The target is a TerB family tellurite resistance protein from Bacteroidota.

Target sequence: MRDRKEILKDIILINGDLSLLEKELSPYSWDVEESLIVLKGIDFVTLFKKSIEDKVTFESLVKWANLIECRDDIDFETDVLQEYIFEIANPEINGELTRERVNEIILDLEMKIERTE

Starting minibinder sequence: GEIRLTLKASEDAEDPEKAKEIIEKFRAYFEKLARRAARGYEDVVEIIALAKVEGDELTLYVYIIDENGEEHVVRIRFSAEMLALLLRLLQ

A model of the two together, with the target as the first chain:
């Protein structure tokens, strides 16, 4: 059984089959006192650019966001990342993800990263 | 098997009517989250999700009960910013 943090790193990067990673994560208690890993804006942007390049499907991004949303063991570098995760994870509320929206999110996050450096 | 799910506002909350309003507007969303929180547990027969508003924040307390009667609790916390976002989406 791999360490939880290693599994979470693979999830954040979509480094492997998300269904298998979810199953591998399942023995660990959902609750923790402190987060184990932080989802960063650069991780988000890198993954979203792969989707524009057709290396990651939008279906995978939705599943990815569903695995990340509202977990105690994953924190967010900024609140806007949490808002984007909500948007992507819940197309029944927020509409289906489109290439136009993906590009808008990339641009927004790149601008925010630049301004905080 | 089919898992029983109950979603309601906590009567212990300072503002149970606000919690009720929120869960009525987002019922499908909160039920989805409660079921997802339970996916890590085996032999689940019942999920009871209680929404509690304290100040500007909301917490969903998810009680997961297995076939042996063992109870697990998962807390899903919504910051003031996330709660404000959810409320804006209802507009």
């Amino acid at each position: 059984m791999r360490d939880r943090k290693e599994i979470l790193k693979d999830i954040i990067l979509i480094n492997g089959d998300l269904s298998l990673l979810e199953k591998e994560l399942s023995p660990y208690s959902w609750d923790v006192e402190e987060s184990l890993i932080v989802l960063k804006g650069i991780d988000f942007v890198t993954l979203f650019k792969k989707s524009i390049e057709d290396k990651v499907t939008f279906e995978s991004l939705v599943k990815w966001a569903n695995l990340i949303e509202c977990r105690d063991d994953i924190d967010f570098e900024t609140d806007v990342l949490q808002e984007y995760i909500f948007e992507i994870a819940n197309p029944e509320i927020n509409g289906e993800l489109t290439r136009e929206r993906v590009n808008e999110i990339i641009l927004d996050l790149e601008m925010k990263i630049e301004r905080t450096e | 098997g089919e898992i029983r799910l109950t979603l309601k506002a906590s009567e212990d909350a300072e503002d149970p009517e606000k919690a009720k309003e929120i869960i009525e507007k987002f019922r499908a969303y909160f039920e989805k989250l409660a079921r997802r929180a339970a996916r890590g547990y085996e032999d689940v027969v019942e999920i009871i999700a209680l929404a509690k508003v304290e100040g500007d924040e909301l917490t969903l307390y998810v009680y997961i009960i297995d076939e042996n009667g063992e109870e697990h609790v998962v807390r899903i916390r919504f910051s003031a910013e996330m709660l404000a976002l959810l409320l804006r989406l209802l507009q």

All structures and binding outcomes described here come from computation, and none has been measured experimentally.

The first variant changes the binder from A to I at position 37, in helix 1, and from I to W at position 76, in strand 4. In the starting design, A37 rests against target W30 and I76 against target C70. The predicted effect is negative, so the starting design remains the parent sequence, the best design so far and the basis for further edits. I37 only grazes target W30 and C70, while W76 stays on C70. One or both larger side chains may fit this surface poorly.

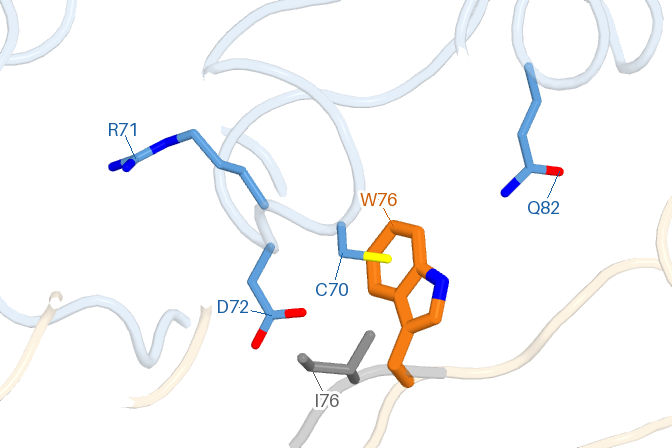
The I to W edit at binder position 76, with the old side chain in gray, the new one in orange, and target C70, R71, D72 and Q82 in blue. Dashes in these pictures mark polar contacts in a single prediction; only those that persist from model to model count as bonds in the text.

The next edits are L to K at position 33, in helix 1, and I to L at position 76. Both original residues lie against target C70. Predicted affinity is far lower, and the variant is discarded. No reliable pose emerges from which to read contacts. Burying a lysine charge beside the cysteine is a plausible cause, although the altered branching at position 76 may also matter.

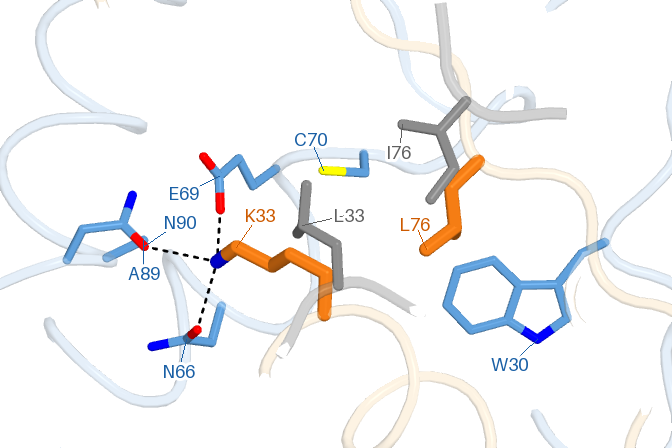
The L to K edit at position 33 and I to L edit at position 76, with target W30, N66, E69, C70, A89 and N90.

In helix 2, E to V at position 81 is paired with M to Y at position 82. Binder E81 sits near the similarly charged target D79, and M82 touches target Q82, E83 and F86. The pair is predicted to strengthen binding, and this variant becomes the parent sequence. V81 packs against D79, while Y82 retains Q82 and F86 and reaches target E69 and C70. Elsewhere, binder R75 gains a salt bridge to target D31, and binder L33 eases away from C70. Relief of charge repulsion and the reach of the aromatic ring could each contribute.

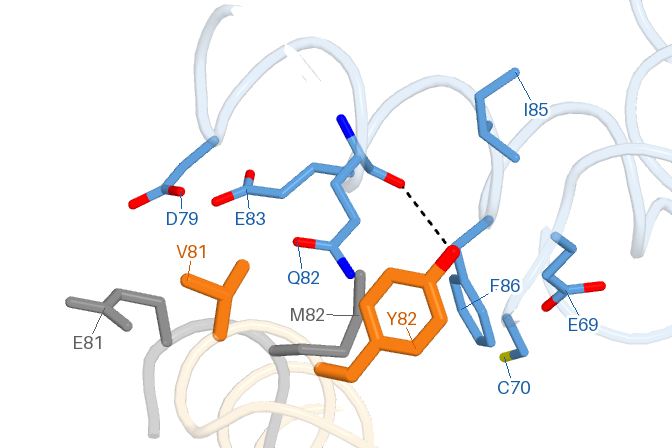
The M to Y edit at position 82 and E to V edit at position 81, with target E69, C70, D79, Q82, E83, I85 and F86.

K to L at position 18, in helix 1, and D to G at position 56, in a loop, replace residues that make no lasting contact with the target. Predicted affinity is essentially unchanged, and neither edit is kept. The new residues also stay off the target, which probably explains the result despite small contact shifts elsewhere.

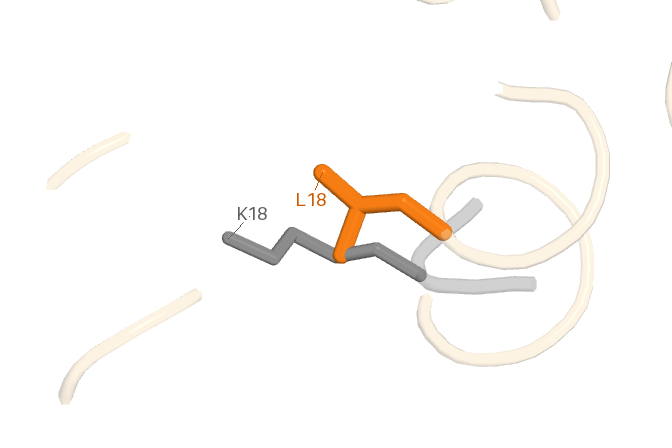
The K to L edit at position 18, with no target residue near enough to be drawn.

Another variant combines A to T at position 37 with L to Y at position 89, in helix 2. The alanine contacts target W30, and the leucine target F86. This variant is expected to be a weaker binder and is set aside. Both replacements keep those partners, and Y89 adds target N94. However, binder K32 loses its hydrogen bond to target N66, and binder R36 and Y82 lose their packing against target W30 and E69, respectively. The added bulk may unsettle neighbouring interactions.

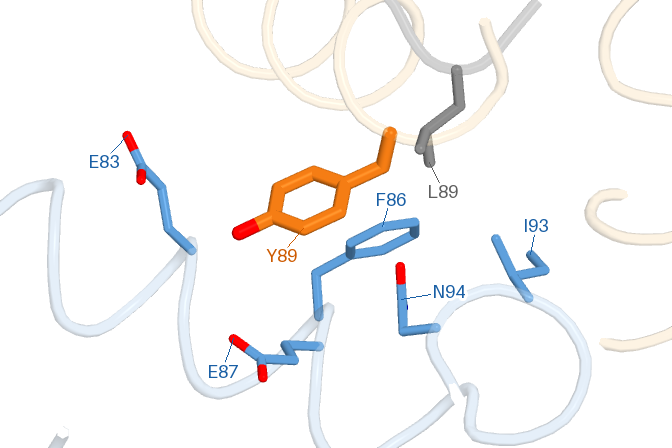
The L to Y edit at position 89, with target E83, F86, E87, I93 and N94.

K to M at position 32, in helix 1, is tested with A to F at position 37. Binder K32 forms hydrogen bonds to target N66, N90 and the backbone of A89, plus a salt bridge to E92, while A37 touches target W30. The edits are predicted to weaken binding and are dropped. M32 lies against target N90, E92 and I93 without those polar bonds, and F37 remains on W30. Binder R36 switches hydrogen-bond partners, and binder R39 loses its salt bridge to target E22. Removing the lysine's amino group may be costly, but so may enlarging position 37, a feature of all three unfavorable variants edited there.

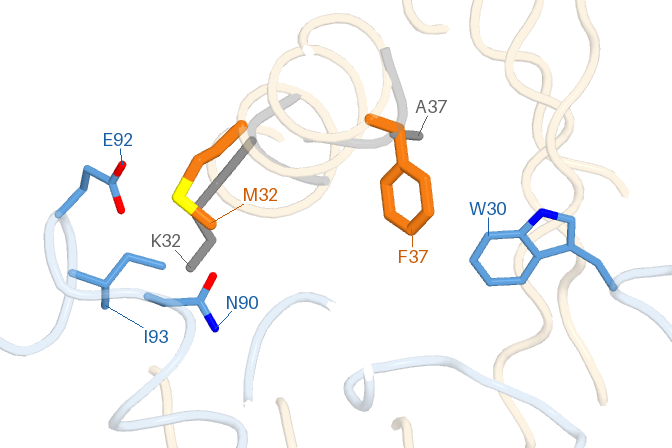
The K to M edit at position 32 and A to F edit at position 37, with the old binder laid onto the new pose beside target W30, N90, E92 and I93.

The edits K to R at position 20, in helix 1, and E to P at position 42, in a loop, involve residues with no stable target partner. The predicted effect is neutral, and the parent sequence stands. Neither replacement engages the target, so the interface appears indifferent to them.

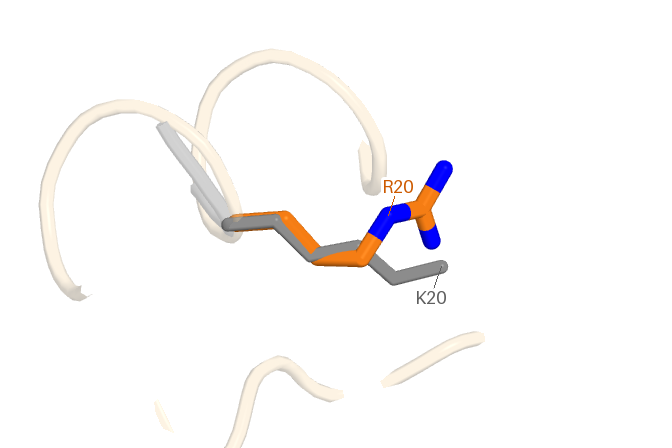
The K to R edit at position 20, with no target residue within drawing range.

Within helix 1, Y to N at position 29 accompanies R to W at position 36. Binder Y29 hydrogen-bonds to target E69 and packs against E69, F86, N90 and I93. Binder R36 touches target W30 and N66 and bonds to the N66 backbone. The predicted effect is strongly negative, and both edits are rejected. The complex can no longer be modelled with confidence. Asparagine is probably too short to replace a tyrosine that supplies both a broad ring and a distant hydroxyl, although this variant cannot separate the two edits.

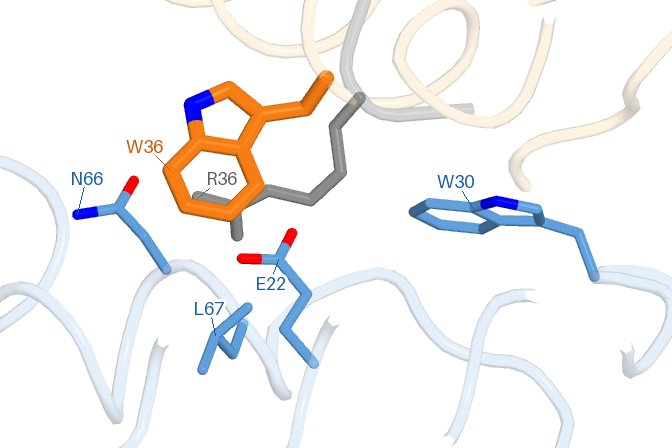
The R to W edit at position 36, with target E22, W30, N66 and L67.

R to N at position 39, in helix 1, and R to F at position 75, in strand 4, replace arginines that form salt bridges with target E22 and D31, respectively. Predicted affinity is lower, so both arginines stay. N39 makes only glancing contact with target E22 and S26, and F75 holds D31 through a backbone hydrogen bond. Giving up both charge pairs at once on this acidic surface may account for the decline.

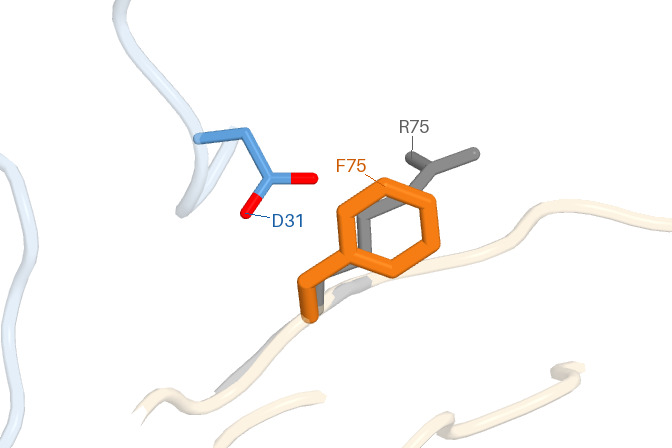
The R to F edit at position 75, with target D31.

The next variant carries L to N at position 33 and R to Y at position 39. In the parent sequence, L33 only brushes target E69 and C70, and R39 pairs with target E22. Binding is predicted to be about the same, and the variant is not adopted. N33 is as loosely engaged as the leucine, while Y39 lies against target E22 and S26. Ring packing, together with new contacts from binder S79 and V81 to target Q82, may offset the lost salt bridge.

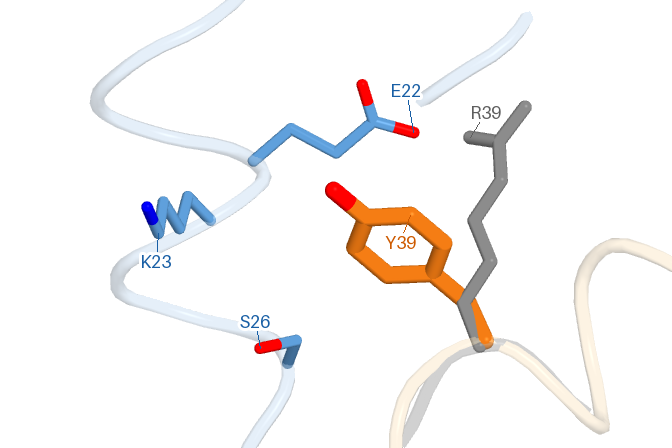
The R to Y edit at position 39, with target E22, K23 and S26.

R to V at position 75 is combined with V to H at position 81. Binder R75 forms the salt bridge to target D31, and V81 rests on target D79. Predicted affinity hardly moves, leaving the parent sequence in place. V75 packs against D31 and H81 hydrogen-bonds to D79, while binder Y82 loses its packing with target E69 and F86. Gains and losses may cancel, and the D31 salt bridge seems dispensable in this setting.

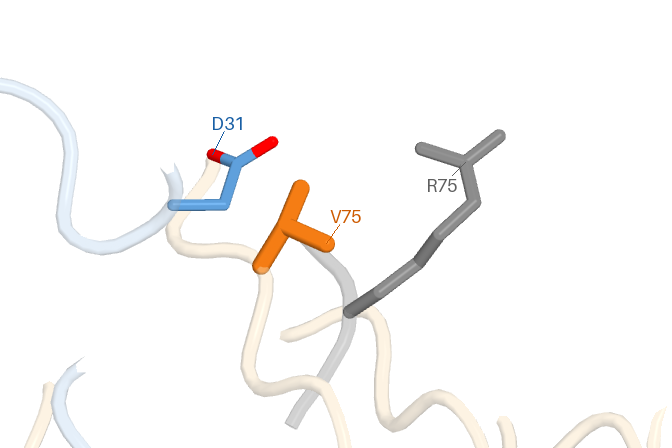
The R to V edit at position 75, with target D31.

R to W at position 36 returns, now with V to R at position 74, in strand 4. Both original residues touch target W30, and R36 also contacts target N66 and its backbone. This variant is expected to be a comparable binder and is not carried forward. W36 settles against target N66 and L67, and R74 keeps the W30 contact. Because tryptophan is tolerated here, the earlier large loss more likely reflects the removal of binder Y29.

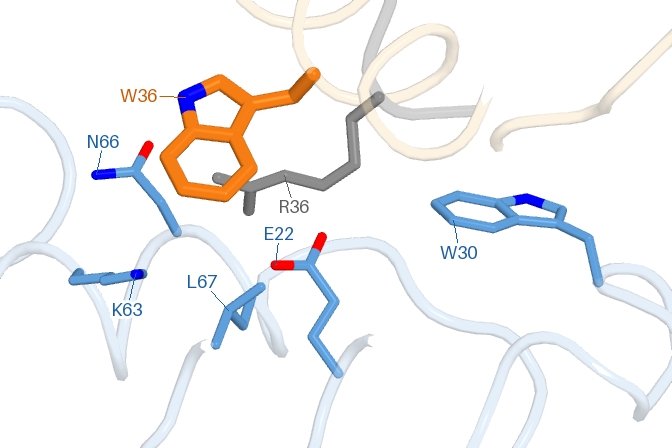
The R to W edit at position 36, with target E22, W30, K63, N66 and L67.

Helix 1 next receives F to W at position 26 and R to F at position 36. Binder F26 touches target I93, while R36 has its contacts with target W30 and N66. The predicted effect is negative, and the parent sequence is retained. W26 spans target F86 and I93, and F36 meets target W30, N66 and L67 without the backbone hydrogen bond. The tolerated tryptophan at position 36 also lacks that bond, so the contacts do not readily explain the result.

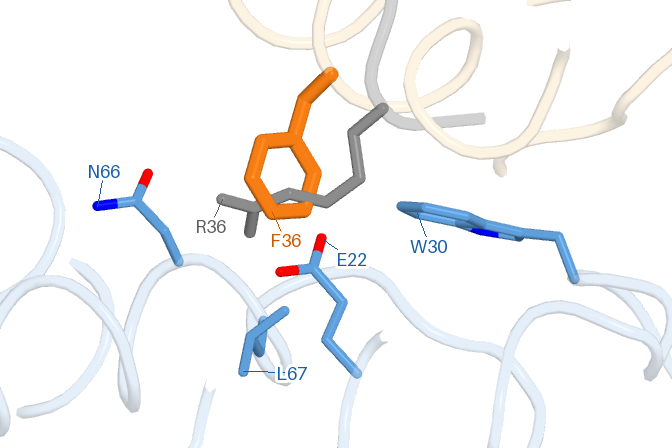
The R to F edit at position 36, with target E22, W30, N66 and L67.

E to D at position 54, in strand 2, is paired with L to I at position 85, in helix 2. Binder E54 has no persistent target contact, whereas L85 sits against target E83 and F86. Predicted affinity is higher, and both edits enter the parent sequence. D54 remains off the interface, and binder I85 keeps the leucine's partners. Nearby, binder S79 and V81 engage target Q82, and binder Y82 gains a hydrogen bond to the backbone of target F86. Isoleucine's branching may seat helix 2 more favorably, although its effect is not isolated.

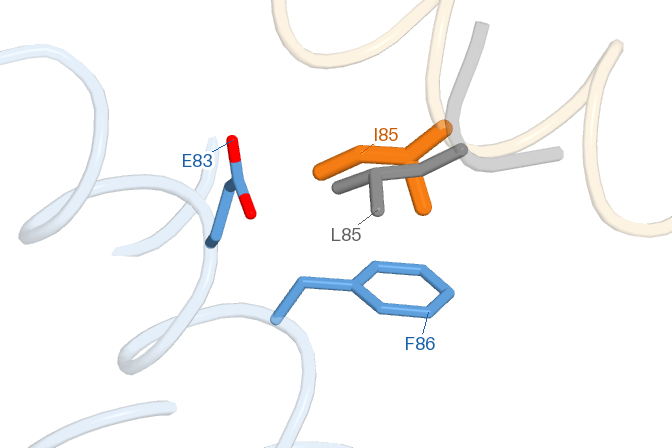
The L to I edit at position 85, with target E83 and F86.

A further variant introduces R to E at position 39 and F to I at position 78, in a loop. The arginine pairs with target E22, and the phenylalanine packs against target C70. These edits are predicted to weaken binding and are not kept. E39 places a negative charge near E22, I78 scarcely reaches C70, and binder I76 also loses its hold on that cysteine. Charge repulsion and poorer packing are both plausible causes.

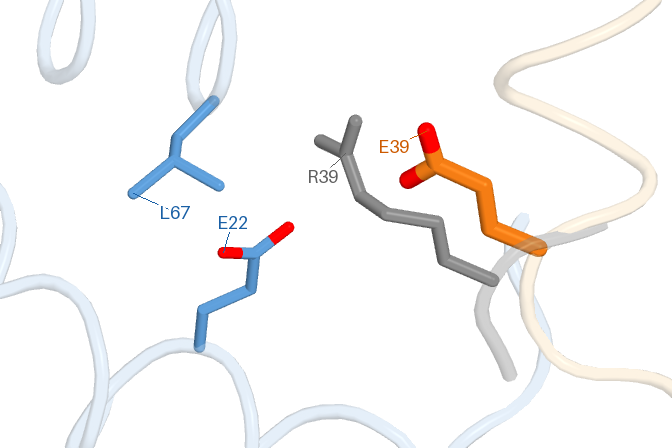
The R to E edit at position 39, with target E22 and L67.

I to L at position 22, in helix 1, and E to K at position 57, in strand 3, alter residues without consistent target contacts. The variant is expected to be a stronger binder and becomes the parent sequence. Neither new residue engages the target. Binder R36 regains packing against target W30, but gives up packing against N66 and a salt bridge to E69. These shifts offer no clear explanation, and an indirect effect through the binder's fold or net charge is only a possibility.

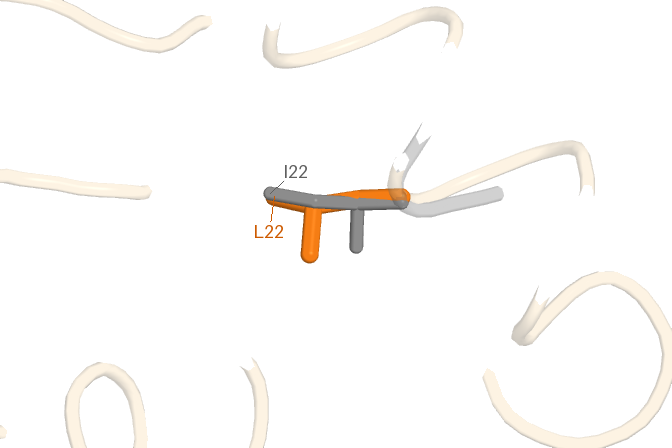
The I to L edit at position 22, with no target residue close enough to be shown.

This last variant is the best design overall, with a confidently modelled interface and far higher predicted affinity than the start. It carries I to L at position 22, E to D at position 54, E to K at position 57, E to V at position 81, M to Y at position 82 and L to I at position 85.

Final minibinder sequence: GEIRLTLKASEDAEDPEKAKELIEKFRAYFEKLARRAARGYEDVVEIIALAKVDGDKLTLYVYIIDENGEEHVVRIRFSAVYLAILLRLLQ

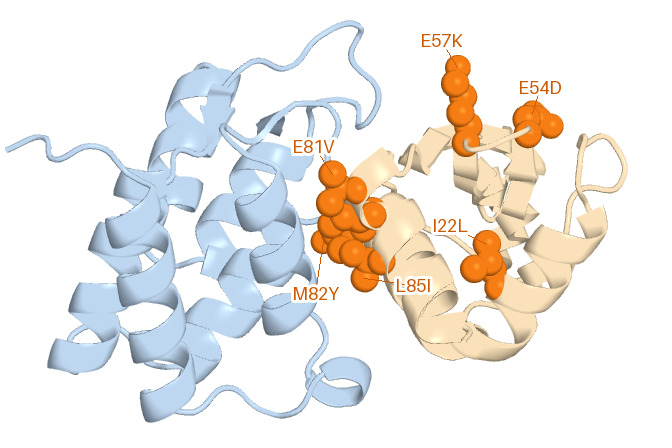
The whole final complex, with the target in pale blue, the binder in pale orange, and side chains that differ from the start as orange spheres.

The predictions favor a binder that covers target F86, C70 and W30 with well-fitted aromatic and aliphatic side chains. Tyrosines at binder positions 29 and 82 pack against F86 while hydrogen-bonding to target E69, and binder I85, L86 and L89 complete the cover of F86. Binder I76 and F78 meet C70, and V74 and I76 meet W30. Around this core, the favored design uses binder K32 and R36 for polar bonds near target N66 and E69, and binder R39, R75 and R77 for salt bridges to target E22, D31 and D72. Some of these arginines can be replaced in particular combinations. An uncharged residue at position 81 suits the neighbouring target D79.

The predictions argue against acidic side chains facing target E22 or D79, residues larger than alanine at position 37, and lysine at position 33. They also disfavor variants that give up binder Y29, K32, I76 or F78. Because every edit is tested alongside another, each of these preferences remains an inference.